Engineer: A loop histidine sits in the middle of this site on a bacterial DUF982 domain-containing protein, and the binder is an antibody Fv.

The target sequence is MPWGVEDAVKHTHKATTPALQALWVKVANTCLAHTGDEGRAIREANAVVARQVEHPHHIPPEQG

The starting design is VH: QVQLQQWGAGLLKPSETLSLTCAVYGGSLSNHFWSWIRQPPGKGLEWIGEIFQSGTTKYNPSLKSRVTMSVDTSKNQFSLKVSSVTAADTAVYFCARLHEVNGNTGVWGKGTTVTVSS VL: QSVLTQPPSASGTPGQRVSISCSGSSSYIGDSEVWWYQQLPGTAPKLLIFDNNKRPSGVPDRFSGSKSGTSASLAISGLRSEDEADYYCAADDDINALFVFGTGTKVTVL

Computed backbone of the complex, before any changes:
Amino acid sequence: MPWGVEDAVKHTHKATTPALQALWVKVANTCLAHTGDEGRAIREANAVVARQVEHPHHIPPEQG
Amino acid sequence: QVQLQQWGAGLLKPSETLSLTCAVYGGSLSNHFWSWIRQPPGKGLEWIGEIFQSGTTKYNPSLKSRVTMSVDTSKNQFSLKVSSVTAADTAVYFCARLHEVNGNTGVWGKGTTVTVSS
Amino acid sequence: QSVLTQPPSASGTPGQRVSISCSGSSSYIGDSEVWWYQQLPGTAPKLLIFDNNKRPSGVPDRFSGSKSGTSASLAISGLRSEDEADYYCAADDDINALFVFGTGTKVTVL
């Protein structure tokens, strides 16, 4: 089942903006589609968002 | 500087509903996670749950069936209800922003002592 | 529910270094950030360390945090009498979307 924005805020405290939430959703759903592994998808999405908070110049365009 | 002020009834009978409110001063409730934590006398901290401005919540599984949190962005406040209290719910209850994001550090309320009579 | 285990107590004399461990019953510390909170007697806790090893403004650099594998550590160098307090680690349980406090450590300055 694909994740939404509300799942980003449930799984990480770093996805506080719409852009970060959209990034989380994209990474999580892409990884889930490729691996079928929910735990891995969450961990990857959390890691990508954490890196974006540390280095904000490379945020993907917001989908909204 | 952000400050938290909390209030609510501190003396309850068994089976009543605990209701606490926390107001955020000196900053916005938005774009932060807000939490309730309790500490029974002489014991450690127990996380109750957290809420985001969207109303999305997470709750401690041991309490989830009895806990409801809410947020009122127009008042810059968030609230906790714990139903069907017993003596085991006697504790100091804190509201808090537990995390630091973008230089906005954590902040805790001063606590509310809640006693459930036996 | 996951438990973060800390030693119940730690002690040192002024000027010494005290370290407090924080270990999970699972590998979730390895996948998550760790926070540390200080609770002085009779007061609310305050954030001491966030994101494993970062200090909020106003926290002295004699407080440091680290994480390795499924364990985290808080170190207090140059121990002072005002450091006598309870210290709690905390972490996310990434998979179950939960936050957990550690069992707490009372630091005594001898």

Analyst: That is target His13, contacted by both VH and VL. Numbering runs sequentially along each chain, and binder residues carry their chain's label. Every structure and change in binding here is predicted, not measured.

Engineer: What happens with VH Glu50 to Leu plus VL Asp31 to Gln?

Analyst: Predicted affinity is lower than for the start. VH Glu50 in CDR-H2 hydrogen-bonds to target His13, and VL Asp31 in CDR-L1 rests against target Arg43. Leucine's side chain cannot make that hydrogen bond, a plausible cost, but the variant has no reliable pose and either substitution could be responsible.

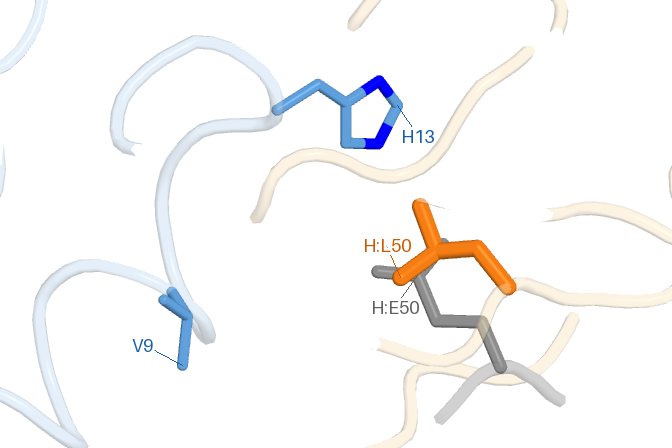
VH Glu50 to Leu near target Val9 and His13, with the old side chain gray, the new one orange and target residues blue. Each close-up shows one of several predicted models, with close polar atoms joined by dashes; a bond that most other predictions lack is treated as absent in the text.

Engineer: And VL Asp31 to Ser alone?

Analyst: Computed binding is about unchanged. Serine lies against target Arg43 as aspartate does, so the negative charge seems to add little here.

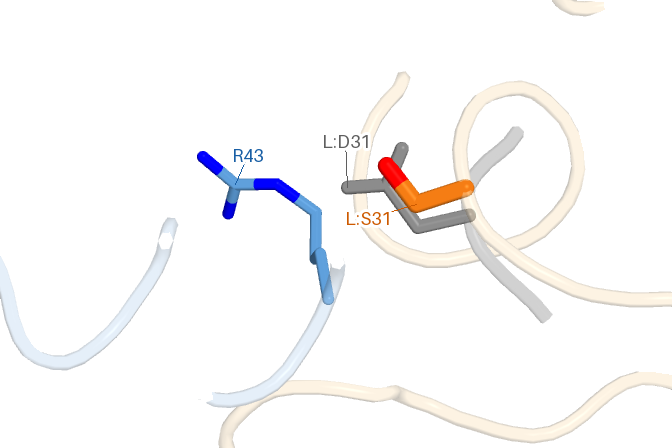
VL Asp31 to Ser beside target Arg43.

Engineer: How does VH Phe33 to Asp fare?

Analyst: It is disfavored by the calculation. This CDR-H1 ring covers target Val9, His13 and Thr16. The variant cannot be placed with confidence, but a small, charged side chain is probably a poor replacement for that broad nonpolar surface.

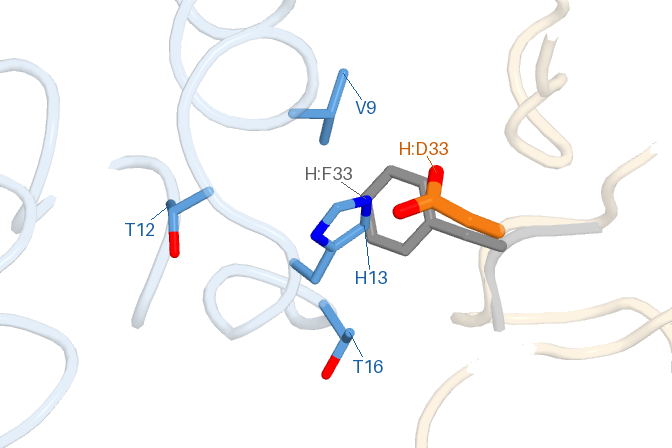
VH Phe33 to Asp, laid onto the earlier pose, with target Val9, Thr12, His13 and Thr16.

Engineer: What about VL Ile95 to Ala?

Analyst: Predicted affinity holds roughly level. Shortening this CDR-L3 side chain removes its contact with target Gly39, and VH Lys58 stops leaning on target Lys10. Neither contact appears to count for much in this design.

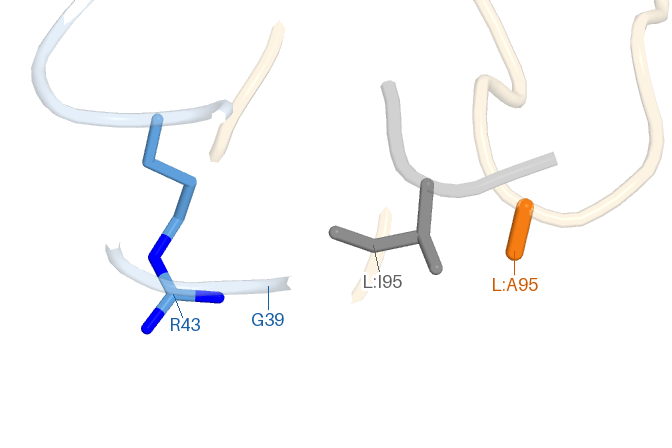
VL Ile95 to Ala near target Gly39 and Arg43.

Engineer: What does VH Phe52 to Leu do?

Analyst: Computed binding goes down. The CDR-H2 phenylalanine lies across target Val9 and Thr16. Leucine is also hydrophobic, so the ring's size or flatness may matter, though there is no dependable pose to confirm it.

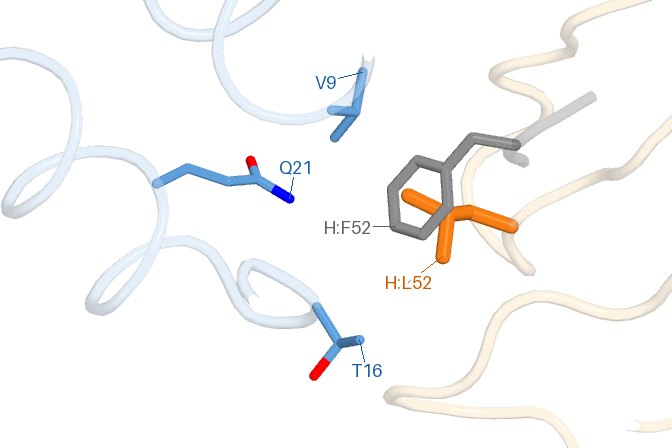
VH Phe52 to Leu with target Val9, Thr16 and Gln21.

Engineer: Suppose a design pairs VL Ile95 to Val with VL Ala97 to Gly?

Analyst: The calculation finds little difference. VL Val95 trades contact with target Gly39 for contact with Arg43, and its backbone hydrogen-bonds to target His11. VL Gly97 only grazes target Lys10, where alanine sits against it. These small shifts may offset each other.

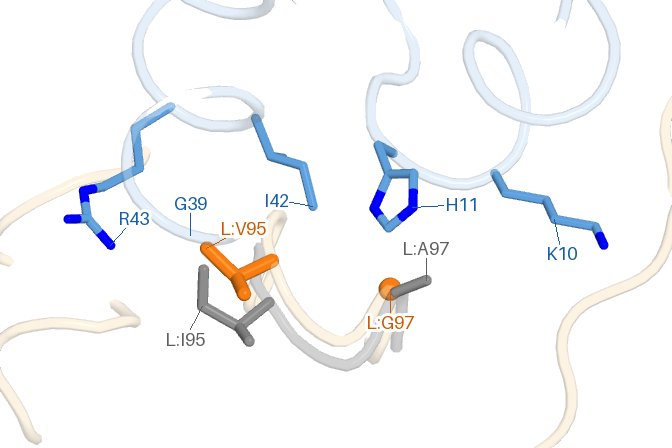
VL Ile95 to Val and VL Ala97 to Gly, with target Lys10, His11, Gly39 and Arg43.

Engineer: And VH Lys58 to Asp with VL Lys54 to Met?

Analyst: The pair is computed to be unfavorable, so the start remains the running best. VH Lys58 hydrogen-bonds to the backbone of target Lys10, while VL Lys54 in CDR-L2 forms a salt bridge with target Glu54. Neither replacement offers lysine's long, positive hydrogen-bond donor. The pose is uncertain, and either loss could matter.

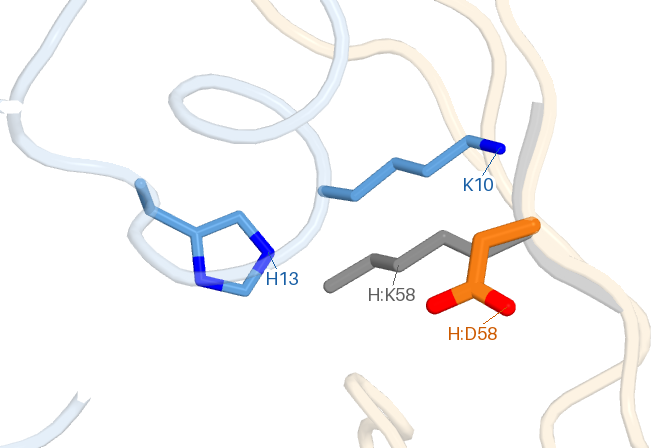
VH Lys58 to Asp, laid onto the earlier pose, near target Lys10 and His13.

Engineer: How about VL Asp31 to Gly?

Analyst: Predicted affinity is much higher, and this becomes the running best. Glycine gives up the contact with target Arg43, which VL Asp94 now meets. VL Asp92 settles against target His13, and VH Lys58 exchanges packing on target Lys10 for a hydrogen bond to the target's Val9 backbone. Since serine also removes the charge, without benefit, glycine's small size or flexibility may be what lets the loops settle.

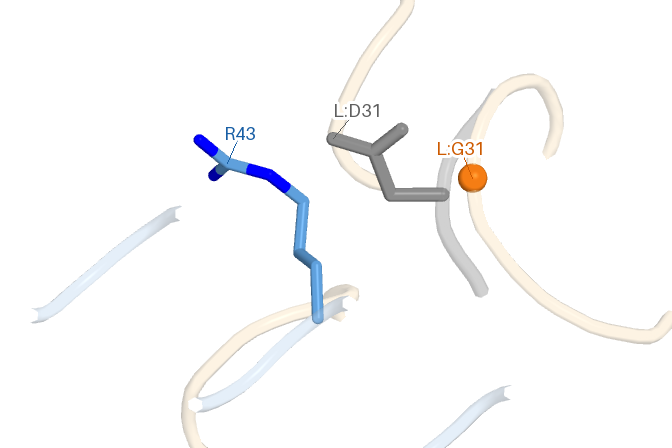
VL Asp31 to Gly beside target Arg43.

Engineer: From there, what about VH Asn31 to Ser with VL Asp94 to Glu?

Analyst: Computed binding goes down sharply. VH Ser31 scarcely reaches target Thr16, which the asparagine contacts. VL Glu94 hydrogen-bonds to target His11 and Asn46 but leaves Arg43. VH Phe33 also loses target Thr16, and VL Asp92 its packing against target His13. The longer acid may fit poorly, though its effect is not isolated.

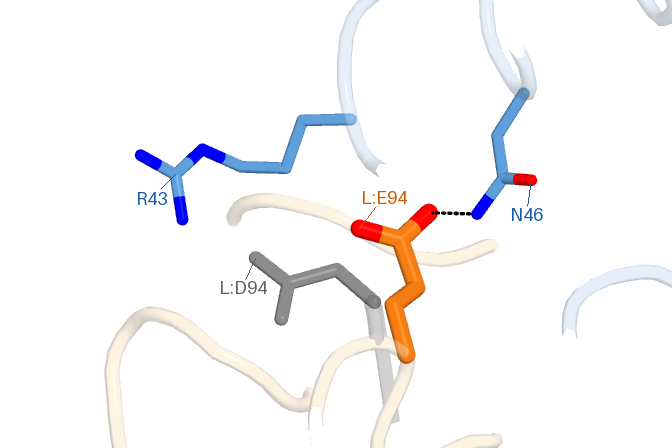
VL Asp94 to Glu with target Arg43 and Asn46.

Engineer: What comes of VH Gly55 to Ser plus VH Asn102 to Lys?

Analyst: The design is favored by the calculation, and both substitutions carry forward. Neither position, in CDR-H2 and CDR-H3 respectively, holds a steady target contact before or after. Neighboring VH Val101 gains contact with target Lys14 and Val53, while some contacts elsewhere go, including VH Asn31 with target Thr16. The benefit may be indirect, and neither substitution can take sole credit.

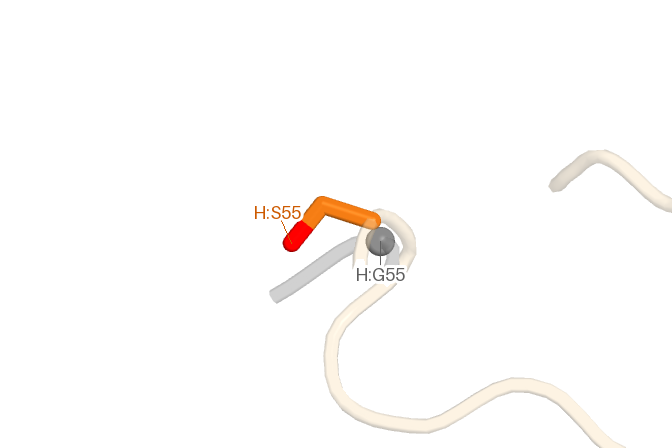
VH Gly55 to Ser, with no target residue close enough to draw.

Engineer: And VH Phe33 to Ile with VL Ile95 to Tyr?

Analyst: Predicted affinity is far lower. In the running best, VL Ile95 fits against target Gly39, Ile42 and Arg43, and VH Phe33 still covers target Val9, His13 and Thr16. Tyrosine may crowd the helix, and isoleucine lacks the ring's breadth, but no trustworthy pose tests either idea.

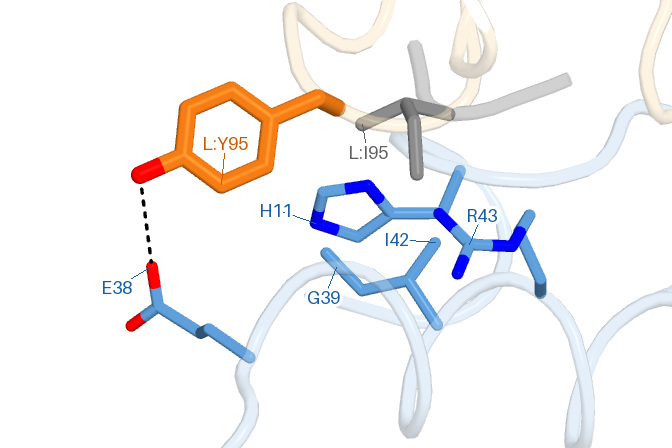
VL Ile95 to Tyr near target His11, Gly39, Ile42 and Arg43.

Engineer: What does VL Asp94 to Tyr do?

Analyst: It is strongly disfavored by the calculation. Tyrosine contacts target Ile42 and hydrogen-bonds to Arg43, but its backbone bond shifts from target Asn46 to His11. VH Val101 loses target Lys14 and Val53, and VH Phe33 loses target Thr16. The bulky ring may win local contacts at the expense of the wider fit.

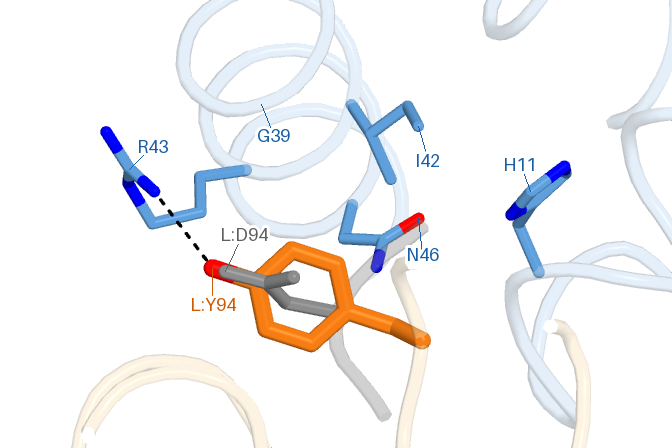
VL Asp94 to Tyr, with the old binder laid onto the new pose, near target His11, Ile42, Arg43 and Asn46.

Engineer: How do VH Gln53 to Asn and VL Asn96 to Thr fare together?

Analyst: Computed binding goes up, making this the running best. VH position 53 has no lasting target contact either way. VL Asn96 brushes target Lys10 and His11, and threonine brushes only Lys10. Contacts elsewhere are lost, including a salt bridge from VL Glu33 to target Lys14, so the contacts do not explain the gain.

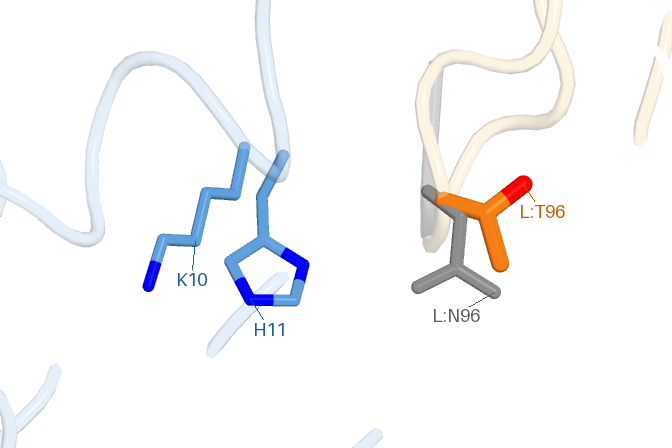
VL Asn96 to Thr near target Lys10 and His11.

Engineer: What about VH Ser30 to Arg with VH Lys102 to Asn?

Analyst: Predicted affinity is much the same, and the running best stands. VH position 30 makes no steady contact with either side chain, and the restored VH Asn102 just skims target Val53. Lysine may be dispensable there, unless the arginine masks its loss.

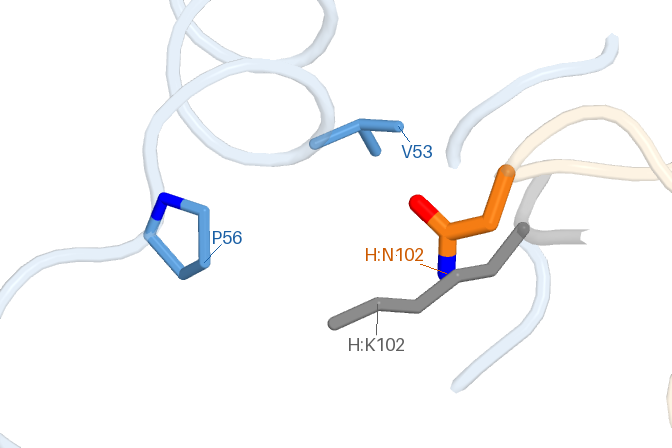
VH Lys102 to Asn near target Val53 and Pro56.

Engineer: And VL Asp94 to Tyr on this running best?

Analyst: Again it is computed to be very unfavorable. The aspartate now has a salt bridge to target Arg43 as well as its backbone bond to Asn46. Tyrosine lies against target Gly39 and Arg43 but keeps neither interaction, and VL Ile95 loses target Gly39 and Ile42. A hydrogen bond gained between VH His99 and target His13 apparently cannot compensate.

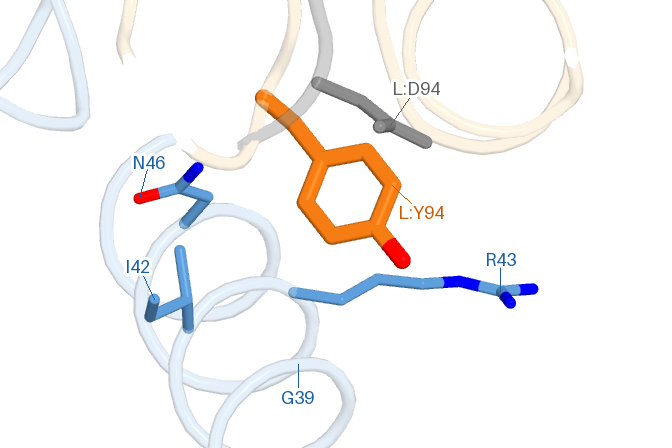
VL Asp94 to Tyr with target Gly39, Ile42, Arg43 and Asn46.

Engineer: Suppose VL Glu33 to Trp comes with VL Ile95 to Asp?

Analyst: Computed binding goes down steeply. VL Trp33 rests on target Lys14 and Ala50, which glutamate hardly reaches. VL Asp95 keeps the backbone bond to target His11 but loses the packing against Gly39, Ile42 and Arg43. A charge probably suits that patch poorly, although the tryptophan could also contribute.

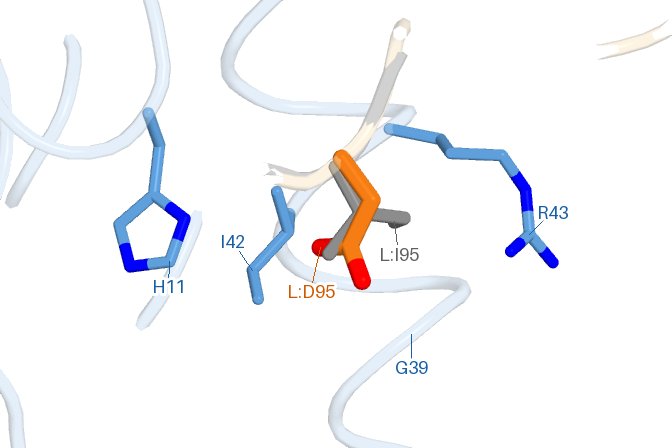
VL Ile95 to Asp with target His11, Gly39, Ile42 and Arg43.

Engineer: What happens with VL Asp94 to Arg?

Analyst: Predicted affinity is much lower. Arginine keeps the packing against target Arg43 and the backbone bond to Asn46, but two neighboring positive charges replace the salt bridge. Repulsion is a likely cost, and with the glutamate and tyrosine designs this suggests that both short length and negative charge matter.

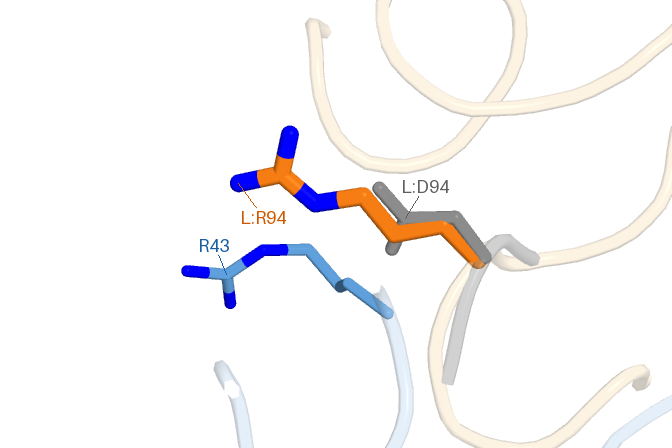
VL Asp94 to Arg beside target Arg43.

Engineer: And VH Phe33 to His with VH His99 to Pro?

Analyst: That design is heavily disfavored by the calculation. VH His33 keeps target His13 but loses Val9 and Thr16, while proline in CDR-H3 gives up the contact VH His99 makes with target His13. Target Lys14 also switches its salt bridge from VL Asp51 to VL Glu33. Thinner packing around the target histidine is a plausible cause, with either substitution implicated.

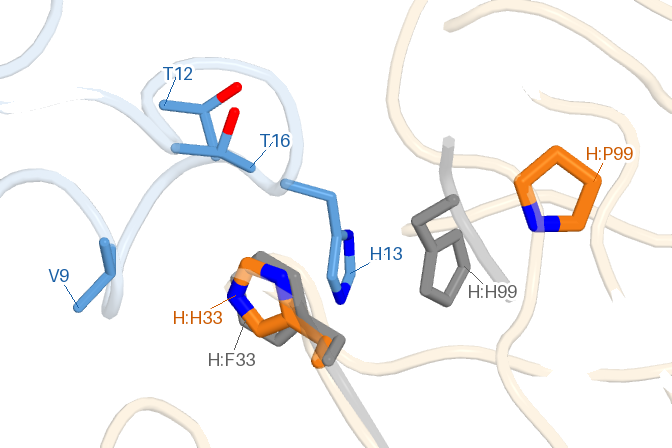
VH Phe33 to His and VH His99 to Pro, with target Val9, Thr12, His13 and Thr16.

Engineer: Which design ranks highest overall?

Analyst: The one carrying VH Gln53 to Asn, Gly55 to Ser and Asn102 to Lys, with VL Asp31 to Gly and Asn96 to Thr. Its predicted affinity is far higher than the start's, and its interface is modelled with confidence.

Its sequence is VH: QVQLQQWGAGLLKPSETLSLTCAVYGGSLSNHFWSWIRQPPGKGLEWIGEIFNSSTTKYNPSLKSRVTMSVDTSKNQFSLKVSSVTAADTAVYFCARLHEVKGNTGVWGKGTTVTVSS VL: QSVLTQPPSASGTPGQRVSISCSGSSSYIGGSEVWWYQQLPGTAPKLLIFDNNKRPSGVPDRFSGSKSGTSASLAISGLRSEDEADYYCAADDDITALFVFGTGTKVTVL

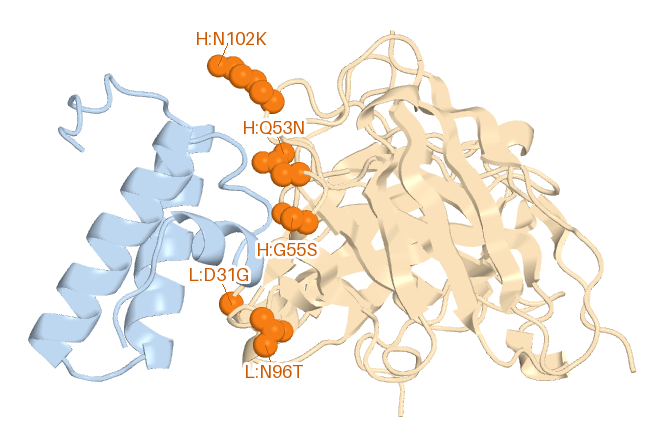
The final complex, with the target pale blue, the binder pale orange and side chains that differ from the start as orange spheres.

Engineer: So what does this target want from a binder?

Analyst: The predictions favor enclosing target His13, with hydrogen bonds from the acids VH Glu50 and VL Asp92 and packing from VH Phe33 and VH His99. They favor aromatic rings at VH 33 and 52 over target Val9 and Thr16, a short acid at VL 94 facing target Arg43, and glycine at VL 31.

The best design also keeps a modest nonpolar side chain at VL 95, VH Lys58 against the target backbone, and salt bridges from VL Asp51 and VL Lys54 to target Lys14 and Glu54, though their individual value is less certain. The calculations argue against replacing either phenylalanine or putting bulk or positive charge at VL 94. More tentatively, from paired substitutions, they argue against a nonpolar residue at VH 50 and an acid or large ring at VL 95.